# Substitutions in a minibinder against the Campylobacter RNase P protein

The target is the protein component of Campylobacter ribonuclease P: MKINKFDSISDAKEFSRVYQNAKKWHCDLAIVYFLESDTSRFAAVASKKIGKAVVRNRVKRVFRAAFSTLSSELKNGIYIFIAKSGADKVPFDKICKNFKWALKRMDSIKQ

The starting binder has 81 residues: MSAHELLIEALKAAIRVAKRKGERDLEEVIREMLEKVERDDDEGLINDATAFLYVQLDKIGDDEDEDINAAFELLAEIADQ

Predicted structure:
Amino acid sequence: MKINKFDSISDAKEFSRVYQNAKKWHCDLAIVYFLESDTSRFAAVASKKIGKAVVRNRVKRVFRAAFSTLSSELKNGIYIFIAKSGADKVPFDKICKNFKWALKRMDSIKQ
Amino acid sequence: MSAHELLIEALKAAIRVAKRKGERDLEEVIREMLEKVERDDDEGLINDATAFLYVQLDKIGDDEDEDINAAFELLAEIADQ
């Protein structure tokens, strides 16, 4: 069963029971955590340093859209993108390229 | 401060948030996580806990909560290492 909502309290208990030795990777736009799992989930987080709530929410939506272009190519698991300062100023096509490059480097692409 | 020391402080701040917000299941999970992290500085455990806290605190999303803001500052410092 696919867990599509990462943010409920029940999801917190499920997540905490699955310690997967998450991989961490630095890319230009984000710090990415990947936890290999039978379920596939995505979260984007933006700090206050990026800007006000409107800007932060736009970055999260853009990150989700960029991730969605790649999701069919990815291994199952939990992907968490922590947006870096300046990510709000990057064109969408460059975000997609950066994400694909980073996820390939993390060995997250299906064979 | 090491990533391990920063994480302990972030988990403590997150416990205060969970308790203040009445998030009982979340508080329980964070307390268990803190106990494990206090005994073990394994990088994988630190990464797991850091990713978890980012997601859970972002869900709460109270921009005016000083403990949430402090925890995010600590998490950002951990993640940069």

The site combines hydrophobic target residues (F15, Y19, Y33, V45, I80, I82), exposed backbone around Q20 to A22, and basic side chains such as K13, R56 and K60. Binder helix 3 makes most of the contacts, with helices 2 and 4 contributing others. None of these binders has been made or assayed, so every structure and outcome is computed. Each design is compared with the parent sequence, meaning the best one so far.

## Helix 3 and the hydrophobic patch

Re: K36R/V55F, this design is predicted to bind far more loosely than the start. Binder V55 sits against target F6 and I80, while K36 on helix 2 only grazes target Y19. The variant has no reliable bound structure. Phenylalanine may be too big for the valine's space, but I can't separate the two substitutions.

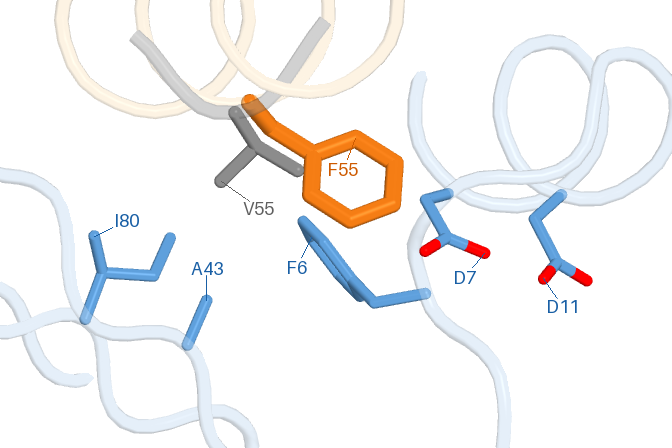
V55F laid onto the parent's pose, with the old side chain gray, the new one orange, and target F6, I80 and neighbours blue. These views use one predicted model apiece and draw its polar contacts as dashes; the text follows the consensus of the predictions, so the two can differ.

The G44K/Y54E variant, modelled with the target, looks like a much weaker binder. Binder Y54 covers target V45 and I82, and G44 lies at the fringe of target N21 and A22. No dependable pose emerges. Plausibly, glutamate is a poor cover for hydrophobic side chains, and an extra lysine may not suit this basic surface.

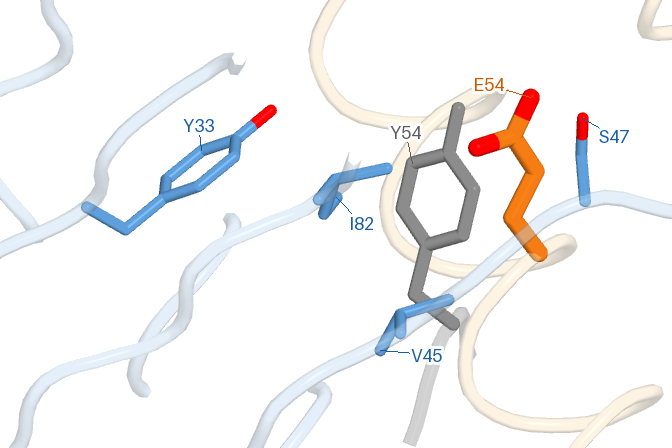
Y54E beside target Y33, V45, S47 and I82.

## Helix 4

The F72M/D80E variant is predicted to gain affinity, and it becomes the parent sequence. Before and after, position 72 just brushes target V45, as position 80 does target H26 and I31, so the direct contacts don't explain it. Elsewhere, binder K36 and D42 gain hydrogen bonds to target S16 and Y19 respectively, while binder E28 loses its salt bridge to target K13.

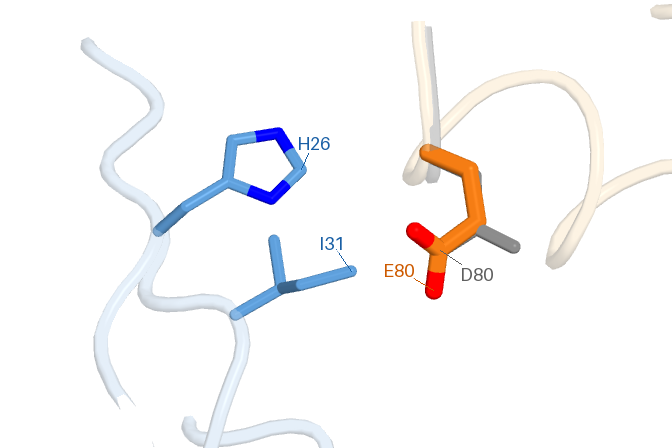
D80E beside target H26 and I31.

Against this target, A76D is computed to be a better binder than the parent sequence, and it is carried forward. Alanine makes no lasting contact, whereas aspartate hydrogen-bonds to target S47 and rests against K49. This lone substitution earns the credit, probably because a short carboxylate suits a hydroxyl with a positive charge next door. Binder Y54 and M72 also pick up target Y33 and S47 respectively, although helix 2 sheds some contacts.

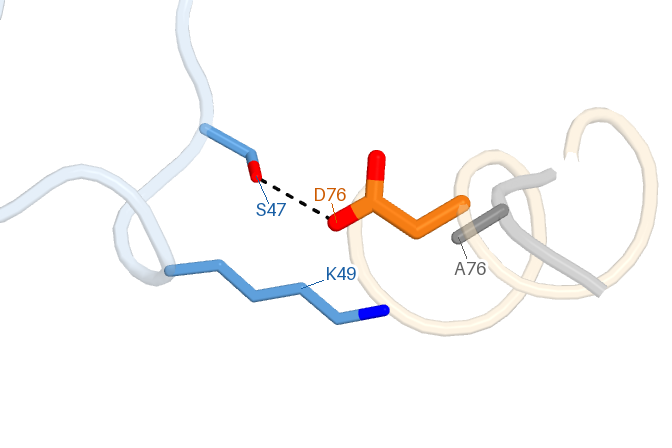
A76D beside target S47 and K49.

## Along helix 3 and into the loop

If I had to sum up the prediction for D58F/K59N, it'd be much worse. Binder D58 lies on target V45 and forms a salt bridge with K60, whereas phenylalanine merely leans on that lysine. Position 59 trades packing against target D7 and S8 for hydrogen bonds to the backbone of F6 and D7. I suspect the bulky ring at 58, though this pair doesn't isolate it.

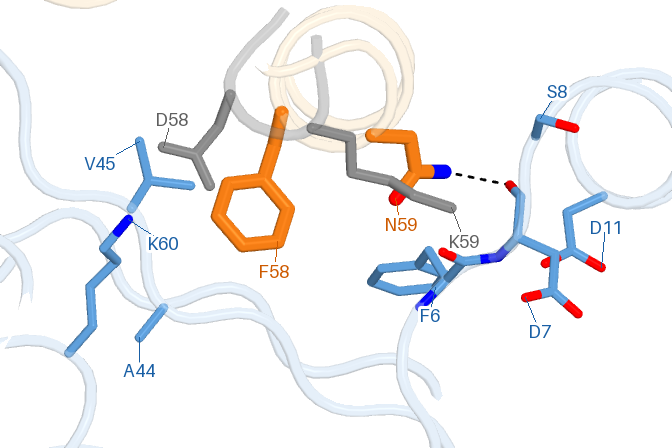
D58F and K59N with target F6, D7, V45, K60 and neighbours.

Model output for A51N/D63I: severely impaired binding, with no trustworthy pose. In the parent sequence, A51 fits against target Y33, where a larger polar group may be unwelcome. Binder D63 touches target K48 and pairs with R56, a salt bridge that isoleucine cannot make. Either change could be responsible.

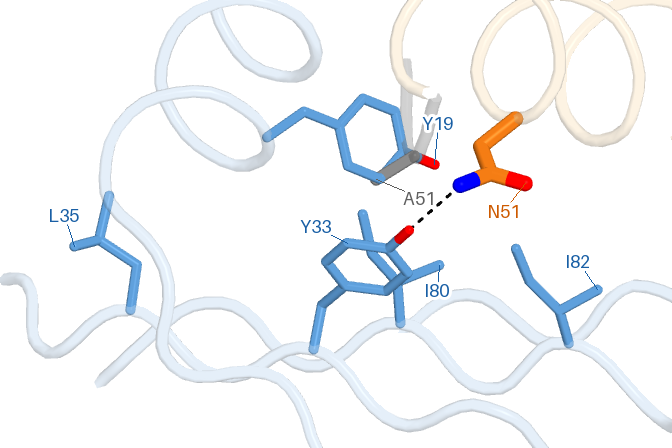
A51N among target Y19, Y33, L35, I80 and I82.

As for D48S/D58A, it is expected to bind about as well as the parent sequence, which stays. Binder D48 hydrogen-bonds to the target backbone at Q20 and A22, and serine does so at Y19 and A22. Binder A58 keeps the contact with target V45 but gives up the K60 salt bridge, which suggests that this charge pair is dispensable.

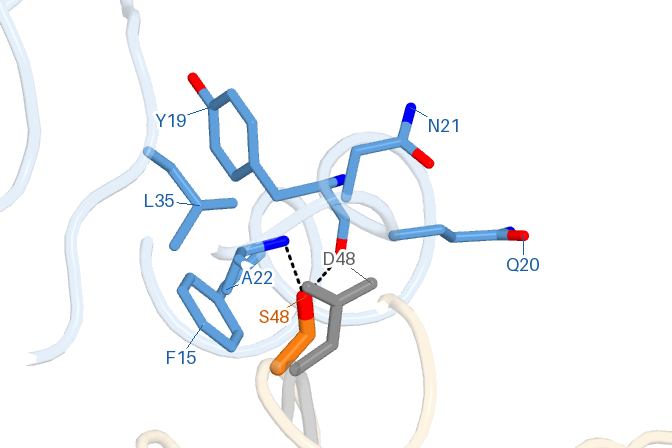
D48S with target Y19, Q20, N21, A22 and neighbours.

## The flanking helices and helix 3

Modelled in the complex, M72S/E80V seems no different as a binder and is not kept. Serine leaves target S47 and only skims K48, and binder D76 slips off target K49. Valine, like glutamate, hardly reaches target H26 and I31. Neither M72 nor E80 looks essential in this background.

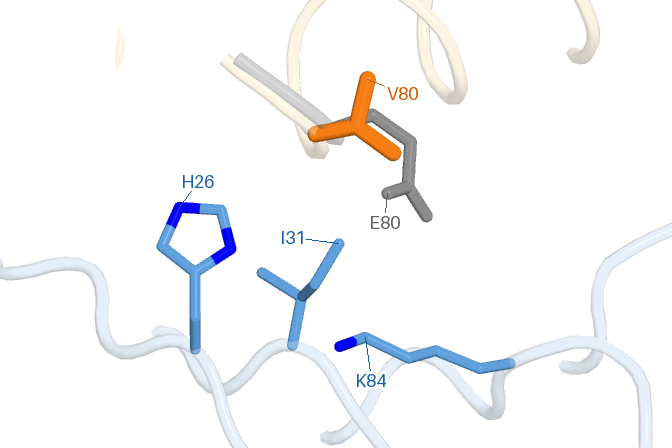
E80V beside target H26, I31 and K84.

The V29T/D76E variant loses predicted affinity. Threonine gives up the valine's packing against target A12. Glutamate keeps the hydrogen bond to target S47 and even adds a salt bridge to K49, but binder Y54 and M72 lose the contacts that arrived with D76. The longer side chain may shift helix 4 enough to outweigh the new charge pair.

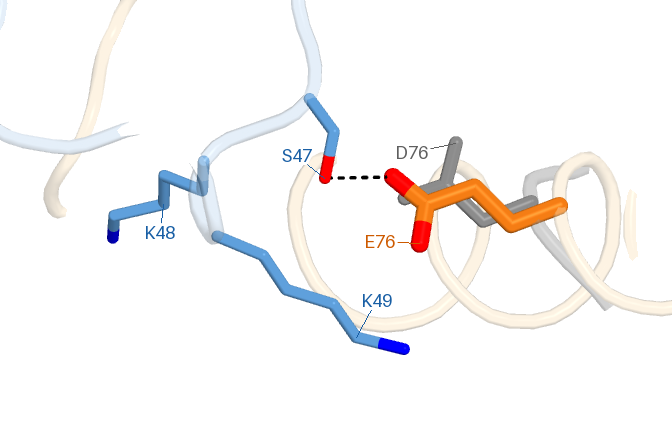
D76E beside target S47, K48 and K49.

Regarding D76P/E80Q, the prediction is a far worse binder than the parent sequence, with no credible bound arrangement. Proline cannot replace the aspartate's hydrogen bond to target S47, and it tends to break helices. That makes it a likelier cause than the change at 80, which scarcely meets target H26 and I31 in the parent sequence.

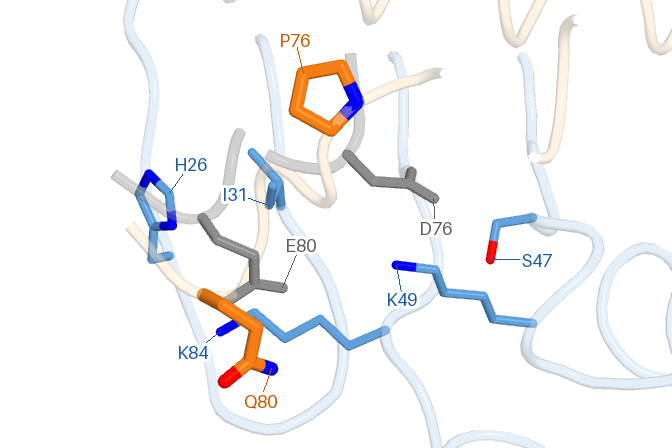
D76P and E80Q with target H26, I31, S47, K49 and K84.

My short verdict on V29M/D58W, as modelled, is far worse. Binder V29 normally rests on target A12, and D58 lies against target V45 and K60. Both replacements are larger, and the variant cannot be placed with confidence. A second poor result with an aromatic at 58 points to crowding there, though methionine may contribute.

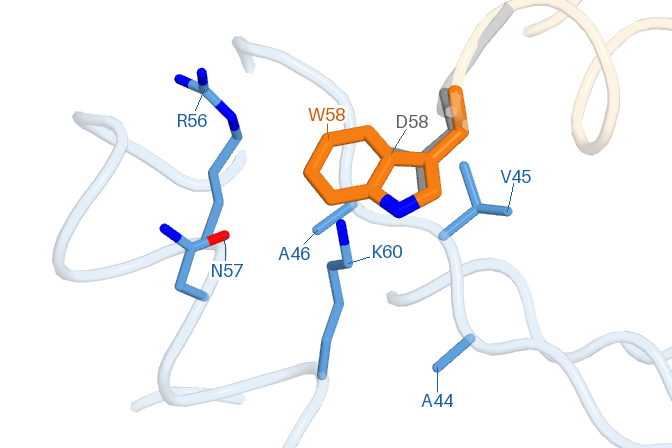
D58W laid onto the parent's pose, with target V45, R56, K60 and neighbours.

## Around the target's Y19 to A22 loop

The computed result for V29T/D48N is essentially unaltered binding, so the parent sequence stands. Threonine again makes only glancing contacts. Asparagine swaps the hydrogen bonds to target Q20 and A22 for one to the Y19 backbone, and it also touches target L35. Since V29T is tolerated here, D76E looks the likelier cause of the loss in V29T/D76E.

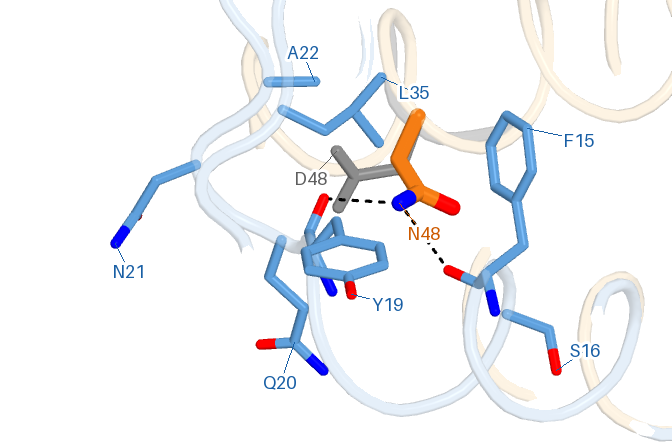
D48N with target Y19, Q20, A22, L35 and neighbours.

Re: G44E/D48G, this design is predicted to bind more tightly, and both substitutions join the parent sequence. Where glycine hardly reached, binder E44 lies along target N21 to K23, with a main-chain hydrogen bond to A22 and a salt bridge to K23. Position 48 loses its hydrogen bonds, but binder L45 now pairs backbone to backbone with target Q20. My reading is that removing the side chain at 48 lets the two main chains approach, although neither substitution is tested alone.

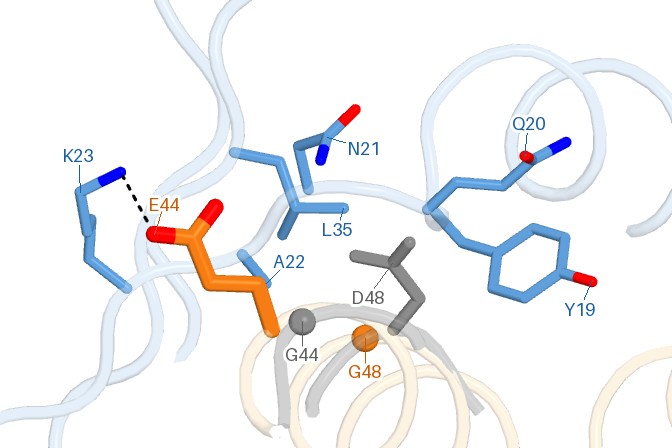
G44E and D48G with target Y19, Q20, N21, A22, K23 and L35.

In the modelled complex, L45I/D58E appears to be much the same binder and is not adopted. Isoleucine still touches target Q20 but loses the leucine's backbone bond to it, along with the contact to target Y19. Glutamate preserves the aspartate's interactions with target V45 and K60, so position 58 seems to accept some flexible extra length.

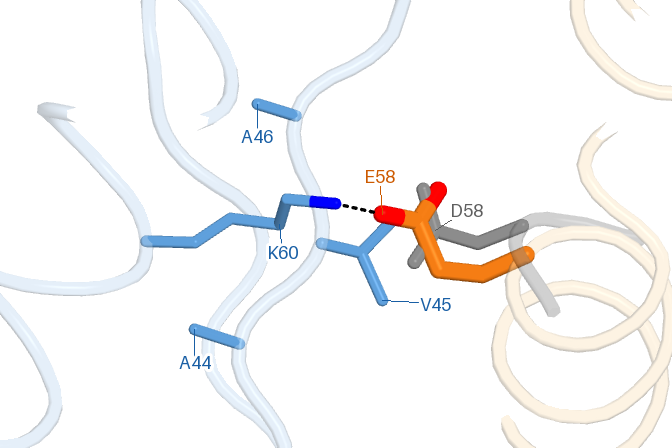
D58E beside target A44, V45, A46 and K60.

## The rim of the site

The M33F/D76Y variant is expected to lose affinity. Phenylalanine adds target S16 to the methionine's Y19 contact. Tyrosine spreads over target S47, K49 and I82 but forfeits the S47 hydrogen bond. Meanwhile, binder E44 and L45 lose their backbone bonds, and the salt bridge to target K23 goes too. The added bulk may nudge the binder away from that loop.

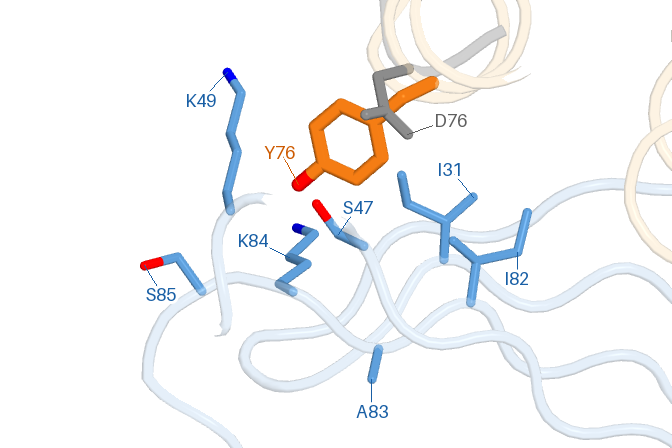
D76Y with target S47, K49, I82 and neighbours.

Toward this target, K59G is computed to be about as good a binder as the parent sequence, which is retained. The lysine by now only grazes target S10, and glycine makes no persistent contact, so there seems little to lose.

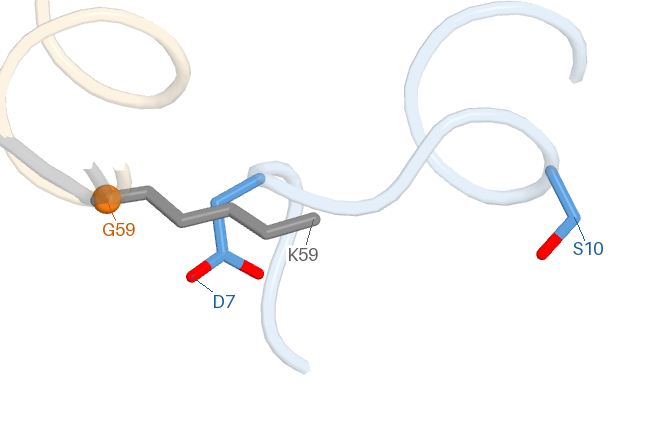
K59G beside target D7 and S10.

In a word, the prediction for E44Q is neutral, and E44 stays. Glutamine keeps the packing against target N21 and A22 and the backbone bond to A22, but loses the K23 salt bridge. The gain from G44E/D48G therefore probably owes more to backbone pairing and fit than to charge.

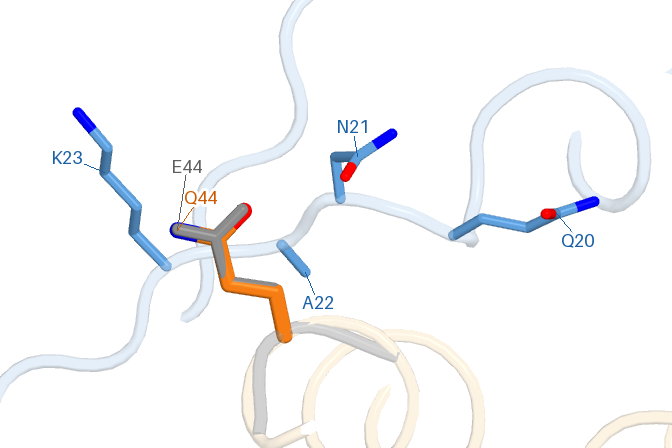
E44Q beside target Q20, N21, A22 and K23.

## The whole interface

The best design carries G44E/D48G/F72M/A76D/D80E and is predicted to bind far better than the start: MSAHELLIEALKAAIRVAKRKGERDLEEVIREMLEKVERDDDEELINGATAFLYVQLDKIGDDEDEDINAAMELLDEIAEQ

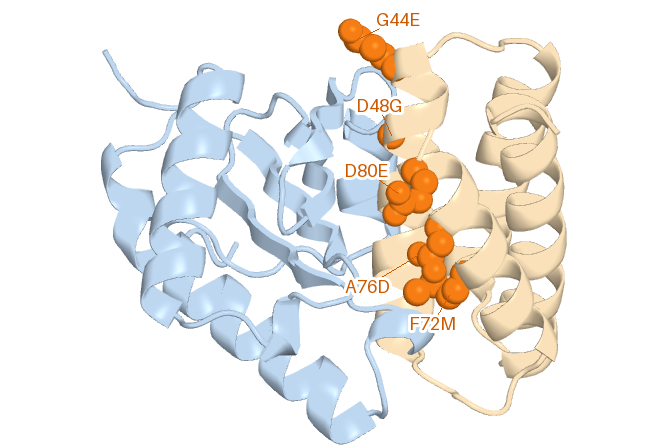
The final complex, with the target pale blue, the binder pale orange and the side chains that differ from the start as orange spheres.

The predictions favor keeping the hydrophobic face of helix 3, with small A51 on target Y33, aromatic Y54 over target V45 and I82, and compact V55 against target I80. That advice rests on paired substitutions, as does the case for acidic D63 near target R56. At the target's Q20 to A22 backbone, they favor glutamate or glutamine at binder position 44 together with glycine at 48. On helix 4, the clearest preference is a short aspartate at 76, hydrogen-bonded to target S47.

Binder positions 59, 72 and 80 look more forgiving, even though E80 reaches target K49 in the final model. Position 58 accepts alanine, aspartate or glutamate, and the salt bridges to target K23 and K60 appear optional. The predictions disfavor designs that put polar or oversized residues in the hydrophobic face, aromatics at 58, or proline or longer side chains at 76.